Interviewer: The starting design is a 63-residue minibinder against a bacterial HPr domain-containing protein.

The target sequence: MLIEKKLIIKNRSGLHARPAALFVQIANKYDSDITVKKGKLEVNGKSIMGILMLAAERGSQIILRIEGADANKAMLELEKLLSGDIDTPVLEKK

The starting binder: MSEEALRLLKLYKEMYELLNEWLANPDEYDPSLVKQMYKARKQARKLIEAAEEELFEEEEENQ

Here is the predicted structure of the unmutated complex.
């Protein structure tokens, strides 16, 4: 299964600092291949070095490409991260 | 003047500082990600050294 979406990064920090670490941590939970593109730059979504090199800012358009059996779940979680509040890690409610 | 080299140097230094911050509290992250962070920090330091050397040489020649 291949899913590809254009996403606008809406969080204030962009895909940088803590959001980058969370992105890679989430991506590594899934078996699917994950690729992130910004302009001509394309990186492995499971690589912290790659994500940091991408340096995507708020308002940046990226293309998130996910291919694998769990691609739907991966896309939903990563899309949520890029559009939502990144200072709130995946935690149970309190 | 190498504008790209300056931009890359700033990026690599920011990455290095972030990785140091994360690795000060490694228990907050999955072990596999922590391993990636150590490797990325080592690479970032090497990239900083290379970028600084390149800028120094360019300044001497372009002066």
């Amino acid at each position: 299964m291949l899913i590809e979406k254009k996403l606008i990064i809406k969080n204030r920090s962009g895909l940088h600092a803590r959001p980058a670490a969370l992105f890679v941590q989430i991506a590594n939970k899934y078996d699917s291949d994950i690729t992130v593109k910004k302009g001509k730059l394309e990186v492995n979504g499971k690589s912290i070095m790659g994500i940091l090199m991408l340096a995507a800012e708020r308002g940046s358009q990226i293309i998130l490409r996910i291919e694998g059996a769990d691609a739907n779940k991966a896309m939903l979680e990563l899309e949520k991260l890029l559009s939502g509040d990144i200072d709130t890690p995946v935690l149970e409610k309190k | 003047m190498s504008e790209e080299a300056l931009r890359l140097l700033k990026l690599y230094k920011e990455m290095y500082e972030l990785l140091n911050e994360w690795l000060a509290n490694p228990d907050e992250y999955d072990p596999s990600l922590v391993k990636q962070m150590y490797k990325a920090r080592k690479q970032a330091r090497k990239l900083i050294e290379a970028a600084e050397e390149e800028l120094f040489e360019e300044e001497e020649e372009n002066q």

How does it sit?

Designer: Nothing here is measured; the structures and all effects on binding are computed predictions. Two binder helices cover a largely hydrophobic patch. On the first, Leu11, Tyr12, Met15 and Leu19 share the target's Met49, Leu52 and Met53, while Leu18 and Trp22 reach target Ala17. In the connecting loop, Glu28 forms a salt bridge with target Arg18, and the Asp30 backbone hydrogen-bonds to target Gln25. On the second helix, Gln36 hydrogen-bonds to the backbone of target Lys46 and Ile48.

Interviewer: Call the best design so far the parent sequence. What do the mutations Q36I and L47Q do to it?

Designer: The variant scores far below it, with no reliable bound structure. Isoleucine cannot make Gln36's side-chain hydrogen bonds, the likelier problem, since binder Leu47 only grazes target Met49.

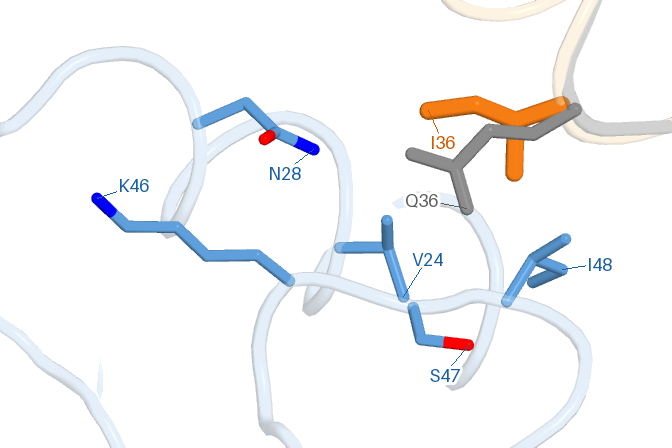
Q36I overlaid on the parent's pose, with the old side chain gray, the new orange, and target residues including Lys46 and Ile48 blue. The close-ups each come from a single predicted structure, whose polar contacts are dashed; only those that persist from model to model count as bonds in the text.

Interviewer: What about Y12L with M15N, on the first helix?

Designer: They are predicted to be neutral. Leucine keeps tyrosine's contact with target Met53. The shorter, polar asparagine retains target Leu52 but gives up Met49 and Met53, and the loop's salt bridge disappears. The contacts don't explain this tolerance.

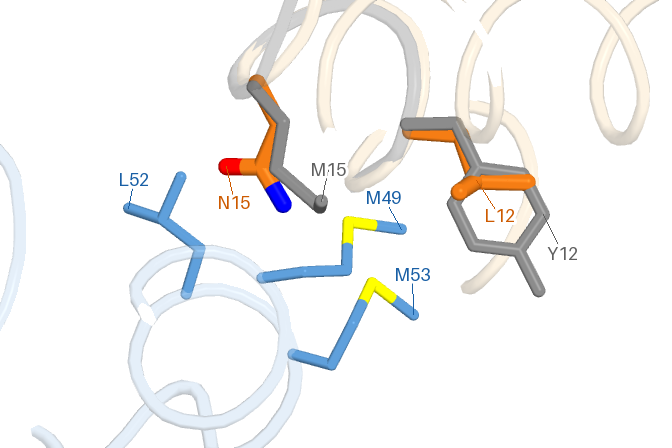
M15N and Y12L beside target Met49, Leu52 and Met53.

Interviewer: And Y12V with Q36Y?

Designer: That variant is predicted to bind far worse, and its placement is uncertain. A bulky ring probably cannot reproduce glutamine's bonds to the target backbone, though valine may also lose packing on target Met53.

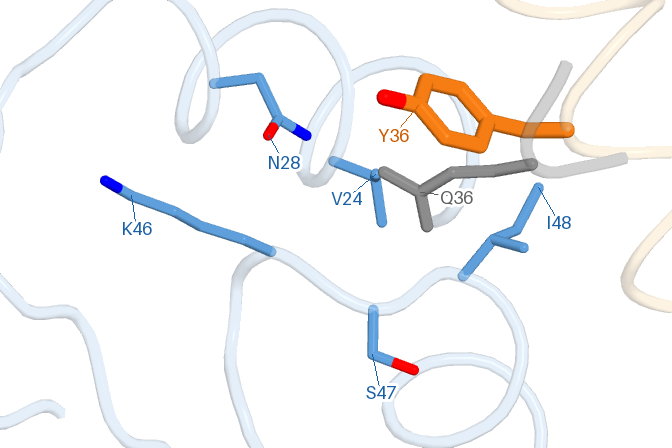
Q36Y near target Lys46, Ser47 and Ile48.

Interviewer: How do R7E and D30S fare?

Designer: They score level with the parent sequence. Binder position 7 makes no lasting contact with either charge. Serine keeps the hydrogen bond to target Gln25, as expected when the binder's backbone makes it.

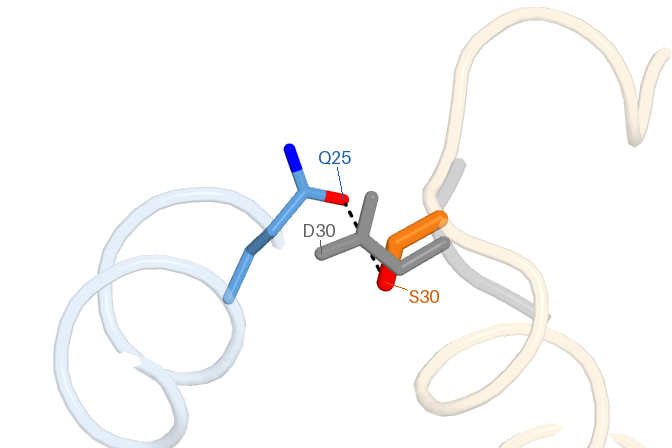
D30S beside target Gln25.

Interviewer: What happens with W22K, L33S and Q43N?

Designer: They are computed to be highly unfavorable, leaving no dependable pose. Binder Trp22 and Leu33 together cover target Ala17, Ala21, Val24, Ile48 and Leu52, a nonpolar surface that presumably suits lysine and serine poorly. Binder Gln43 has only a glancing contact with target Met49 to lose.

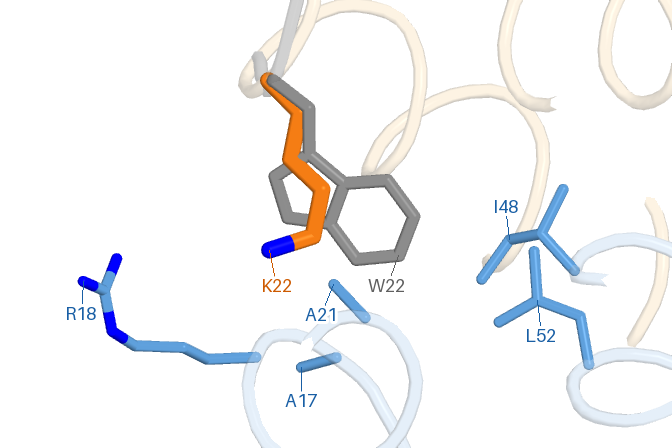
W22K overlaid on the parent's pose, near target Ala17, Ala21, Ile48 and Leu52.

Interviewer: And L19P with Q36I?

Designer: The pair is predicted to be strongly deleterious, with no clear docking. Gln36's hydrogen bonds are again unavailable, and proline may distort the first helix where leucine rests against target Leu52.

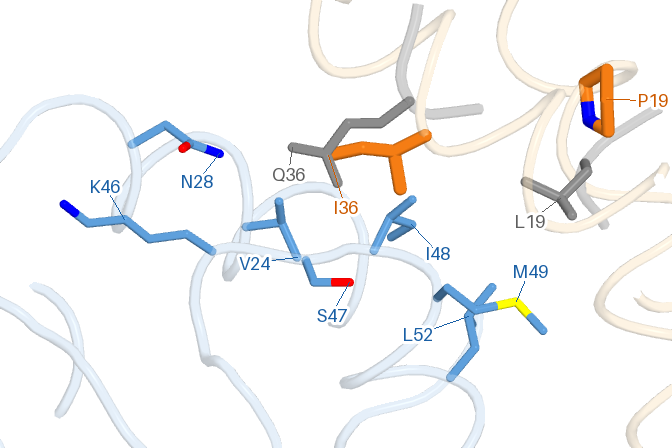
Q36I and L19P overlaid on the parent's pose, near target Lys46, Ile48 and Leu52.

Interviewer: What about M15V with A40V?

Designer: This variant scores far below the parent sequence and cannot be placed reliably. Both original residues touch target Met49. Since binder position 15 tolerates asparagine, crowding at 40 is plausible, but branched valine could also weaken either helix.

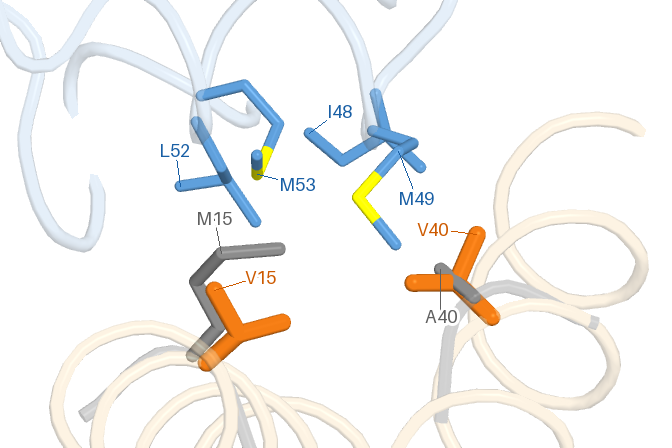
M15V and A40V beside target Ile48, Met49, Leu52 and Met53.

Interviewer: How about D30T and Q36D?

Designer: They are predicted to be neutral. Threonine preserves the backbone bond to target Gln25. Aspartate keeps the hydrogen bond to target Ile48 but not Lys46, and binder Leu11 leaves target Met53. A well-placed acceptor oxygen may be enough at position 36.

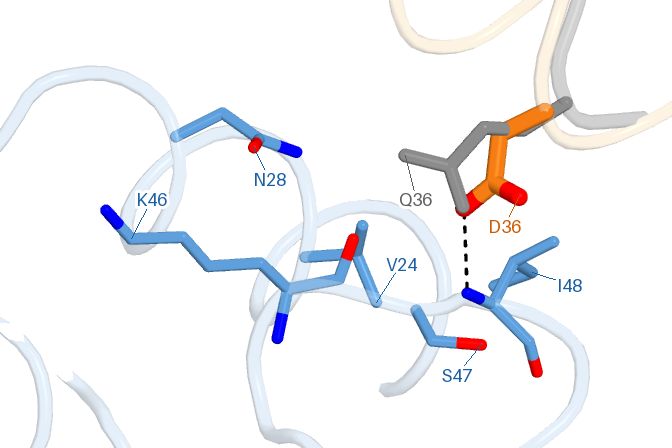
Q36D near target Lys46, Ser47 and Ile48.

Interviewer: What do L18A, W22I and N25H do?

Designer: This variant is predicted to bind better and becomes the parent sequence. Alanine still touches target Ala17, isoleucine keeps target Ala17, Ala21 and Ile48 while losing Leu52, and loop position 25 has no stable contact either way. Binder Tyr29 gains target Gln25, while binder Tyr12 leaves target Met53. Smaller hydrophobic side chains may let the helix settle differently, but no single mutation can be credited.

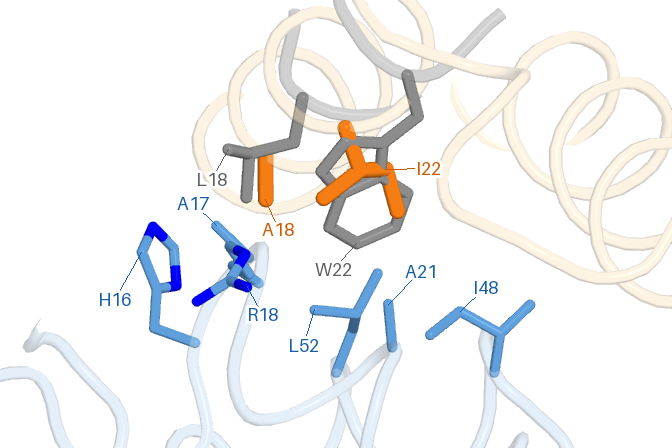
W22I and L18A near target Ala17, Ala21, Ile48 and Leu52.

Interviewer: From there, A18V, D30G and Q36I?

Designer: Together they are computed to be very unfavorable, without a trustworthy pose. Losing Gln36's hydrogen bonds is again suspect, although valine could crowd target Ala17 and glycine could loosen the binder's loop.

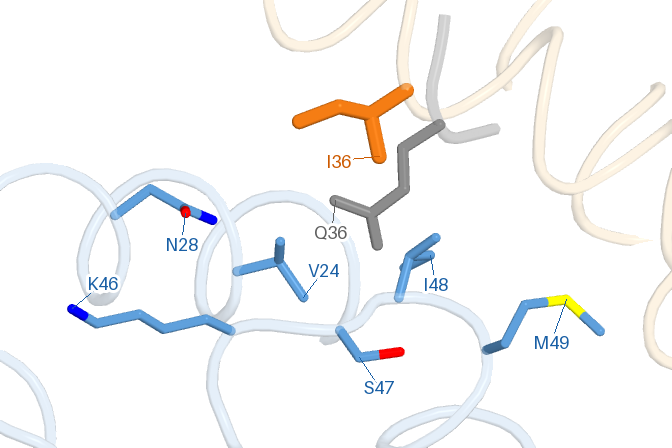
Q36I near target Lys46, Ile48 and Met49.

Interviewer: And M37S, E49K and E61D?

Designer: The variant scores about the same and isn't kept. On the second helix, Met37's packing against target Ala21 gives way to serine brushing target Ile48. Binder Leu33 picks up both target residues, perhaps compensating. Binder positions 49 and 61 make no lasting contact.

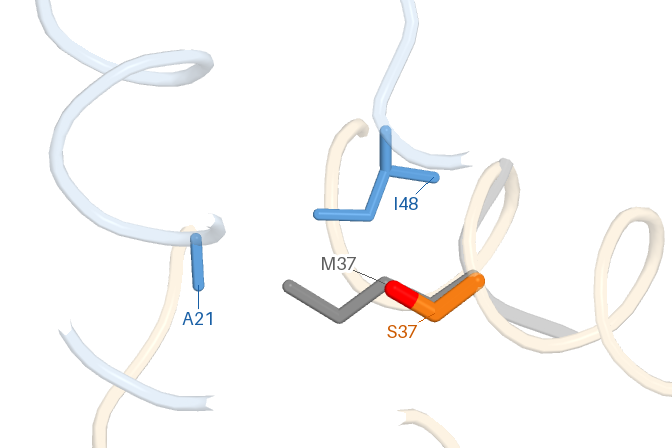
M37S beside target Ala21 and Ile48.

Interviewer: What about E14L with E28H?

Designer: The pair is predicted to be neutral. On the first helix, leucine packs against target His16, which glutamate only skims. Histidine forfeits the salt bridge to target Arg18, and binder Tyr29 loses target Gln25. The gain and losses may cancel.

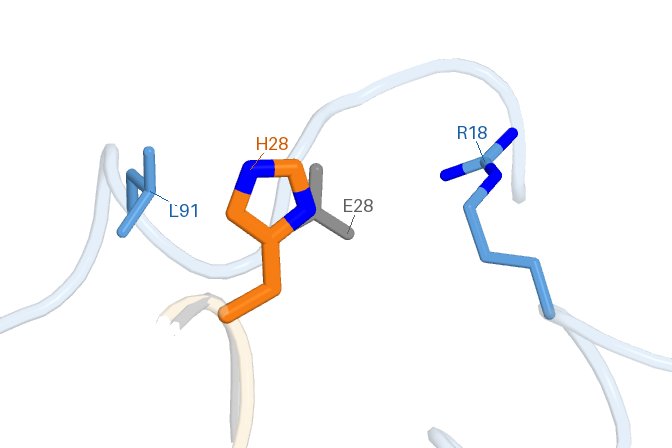
E28H with target Arg18 and Leu91.

Interviewer: And N20T, Q43E and F56I?

Designer: They score on a par with the parent sequence. At binder position 43, glutamate lies against target Met49 as the similarly shaped glutamine does. The other two positions have no persistent target contact.

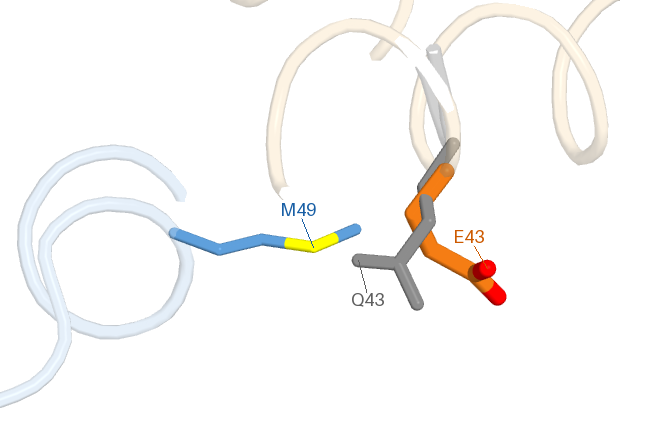
Q43E beside target Met49.

Interviewer: How do Y29E and Q36S fare?

Designer: That variant is predicted to bind much worse, with no settled pose. Serine is probably too short to reach the target backbone, and glutamate removes the ring covering target Ala21 and Gln25. Either could be responsible.

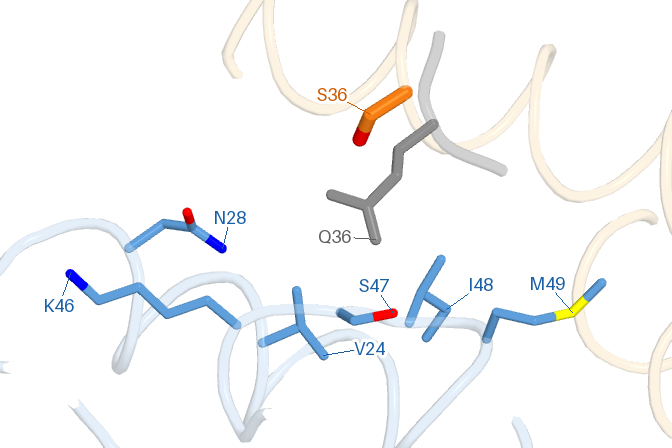
Q36S near target Lys46, Ser47 and Ile48.

Interviewer: What about A18S with Y29R?

Designer: They score far below the parent sequence. Serine keeps target Ala17 and adds Leu52, but arginine holds none of tyrosine's contacts. The loop also loses its bonds to target Arg18 and Gln25, suggesting that Tyr29's ring helps seat it.

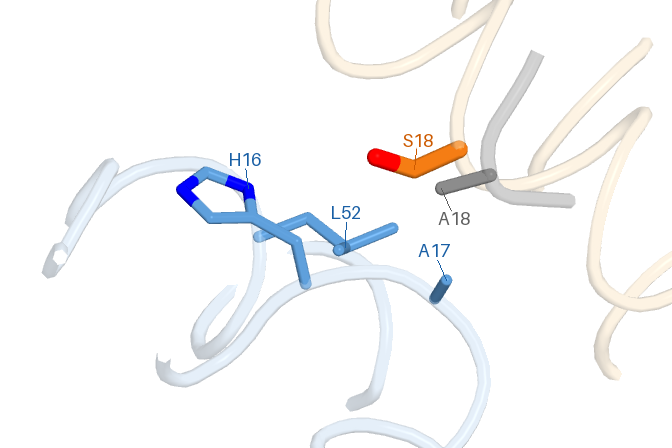
A18S near target His16, Ala17 and Leu52.

Interviewer: And E14V, L19I and D30I?

Designer: These are computed to be unfavorable. Valine loses a faint touch on target His16, but binder Ile19 still meets target Leu52, and binder Ile30 keeps the backbone bond to target Gln25. The contacts offer no clear explanation.

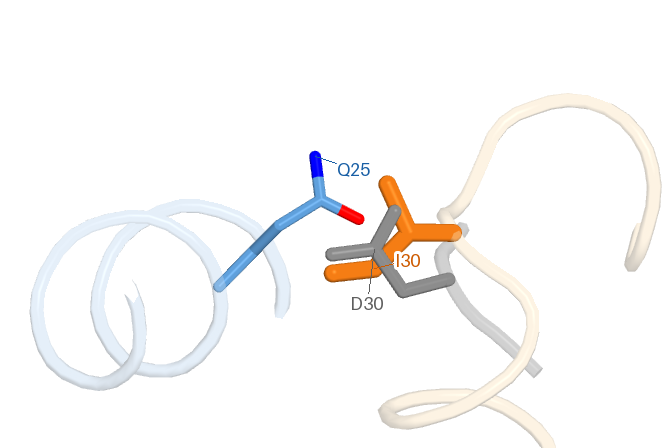
D30I beside target Gln25.

Interviewer: What do M1S and M37S do?

Designer: The variant scores above the parent sequence and replaces it. Binder position 1 has no stable contact before or after. Ser37 again leaves target Ala21 and brushes Ile48, while binder Leu33 gains Ala21, perhaps using the freed space. Because the earlier variant containing M37S is predicted to be neutral, that mutation cannot take the credit alone.

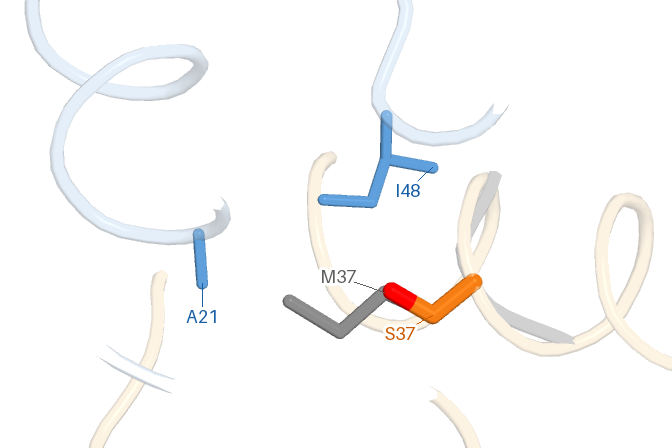
M37S with target Ala21 and Ile48.

Interviewer: Which design is best overall?

Designer: That one, carrying M1S, L18A, W22I, N25H and M37S. It is predicted to bind far better than the start, with a confidently modelled interface.

Its sequence: SSEEALRLLKLYKEMYEALNEILAHPDEYDPSLVKQSYKARKQARKLIEAAEEELFEEEEENQ

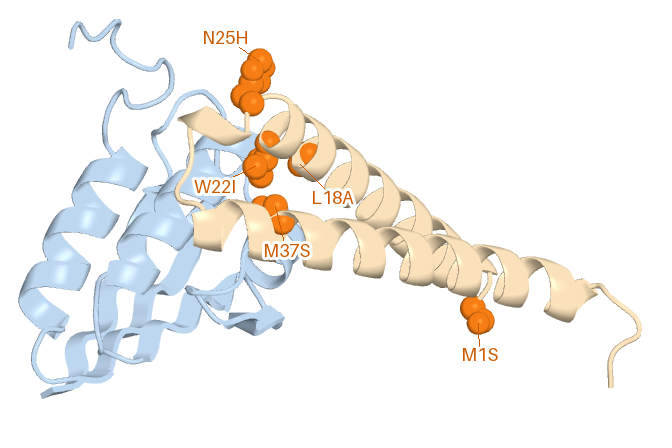
The final complex, with the target pale blue, the binder pale orange and side chains that differ from the start as orange spheres.

Interviewer: So what does this target want from a binder?

Designer: The predictions favor a hydrophobic face around a polar anchor. Binder Met15, Leu19 and Ala40 cover the target helix from Ile48 to Met53, while binder Ala18, Ile22 and Leu33 cover the one from Ala17 to Gln25. Smaller side chains at binder positions 18, 22 and 37 are favored in combination with other mutations.

The apparent anchor is binder position 36, which needs an acceptor reaching the target backbone: glutamine, with aspartate tolerated. In the binder's loop, the predictions favor keeping Tyr29 and the backbone bond from position 30, where aspartate, serine and threonine all serve; the Glu28 salt bridge seems dispensable.

They argue against isoleucine, tyrosine or serine at binder position 36, charge at 22 or 29, serine at 33, proline at 19, and paired valines at 15 and 40. Each of those warnings is an inference from variants carrying several mutations.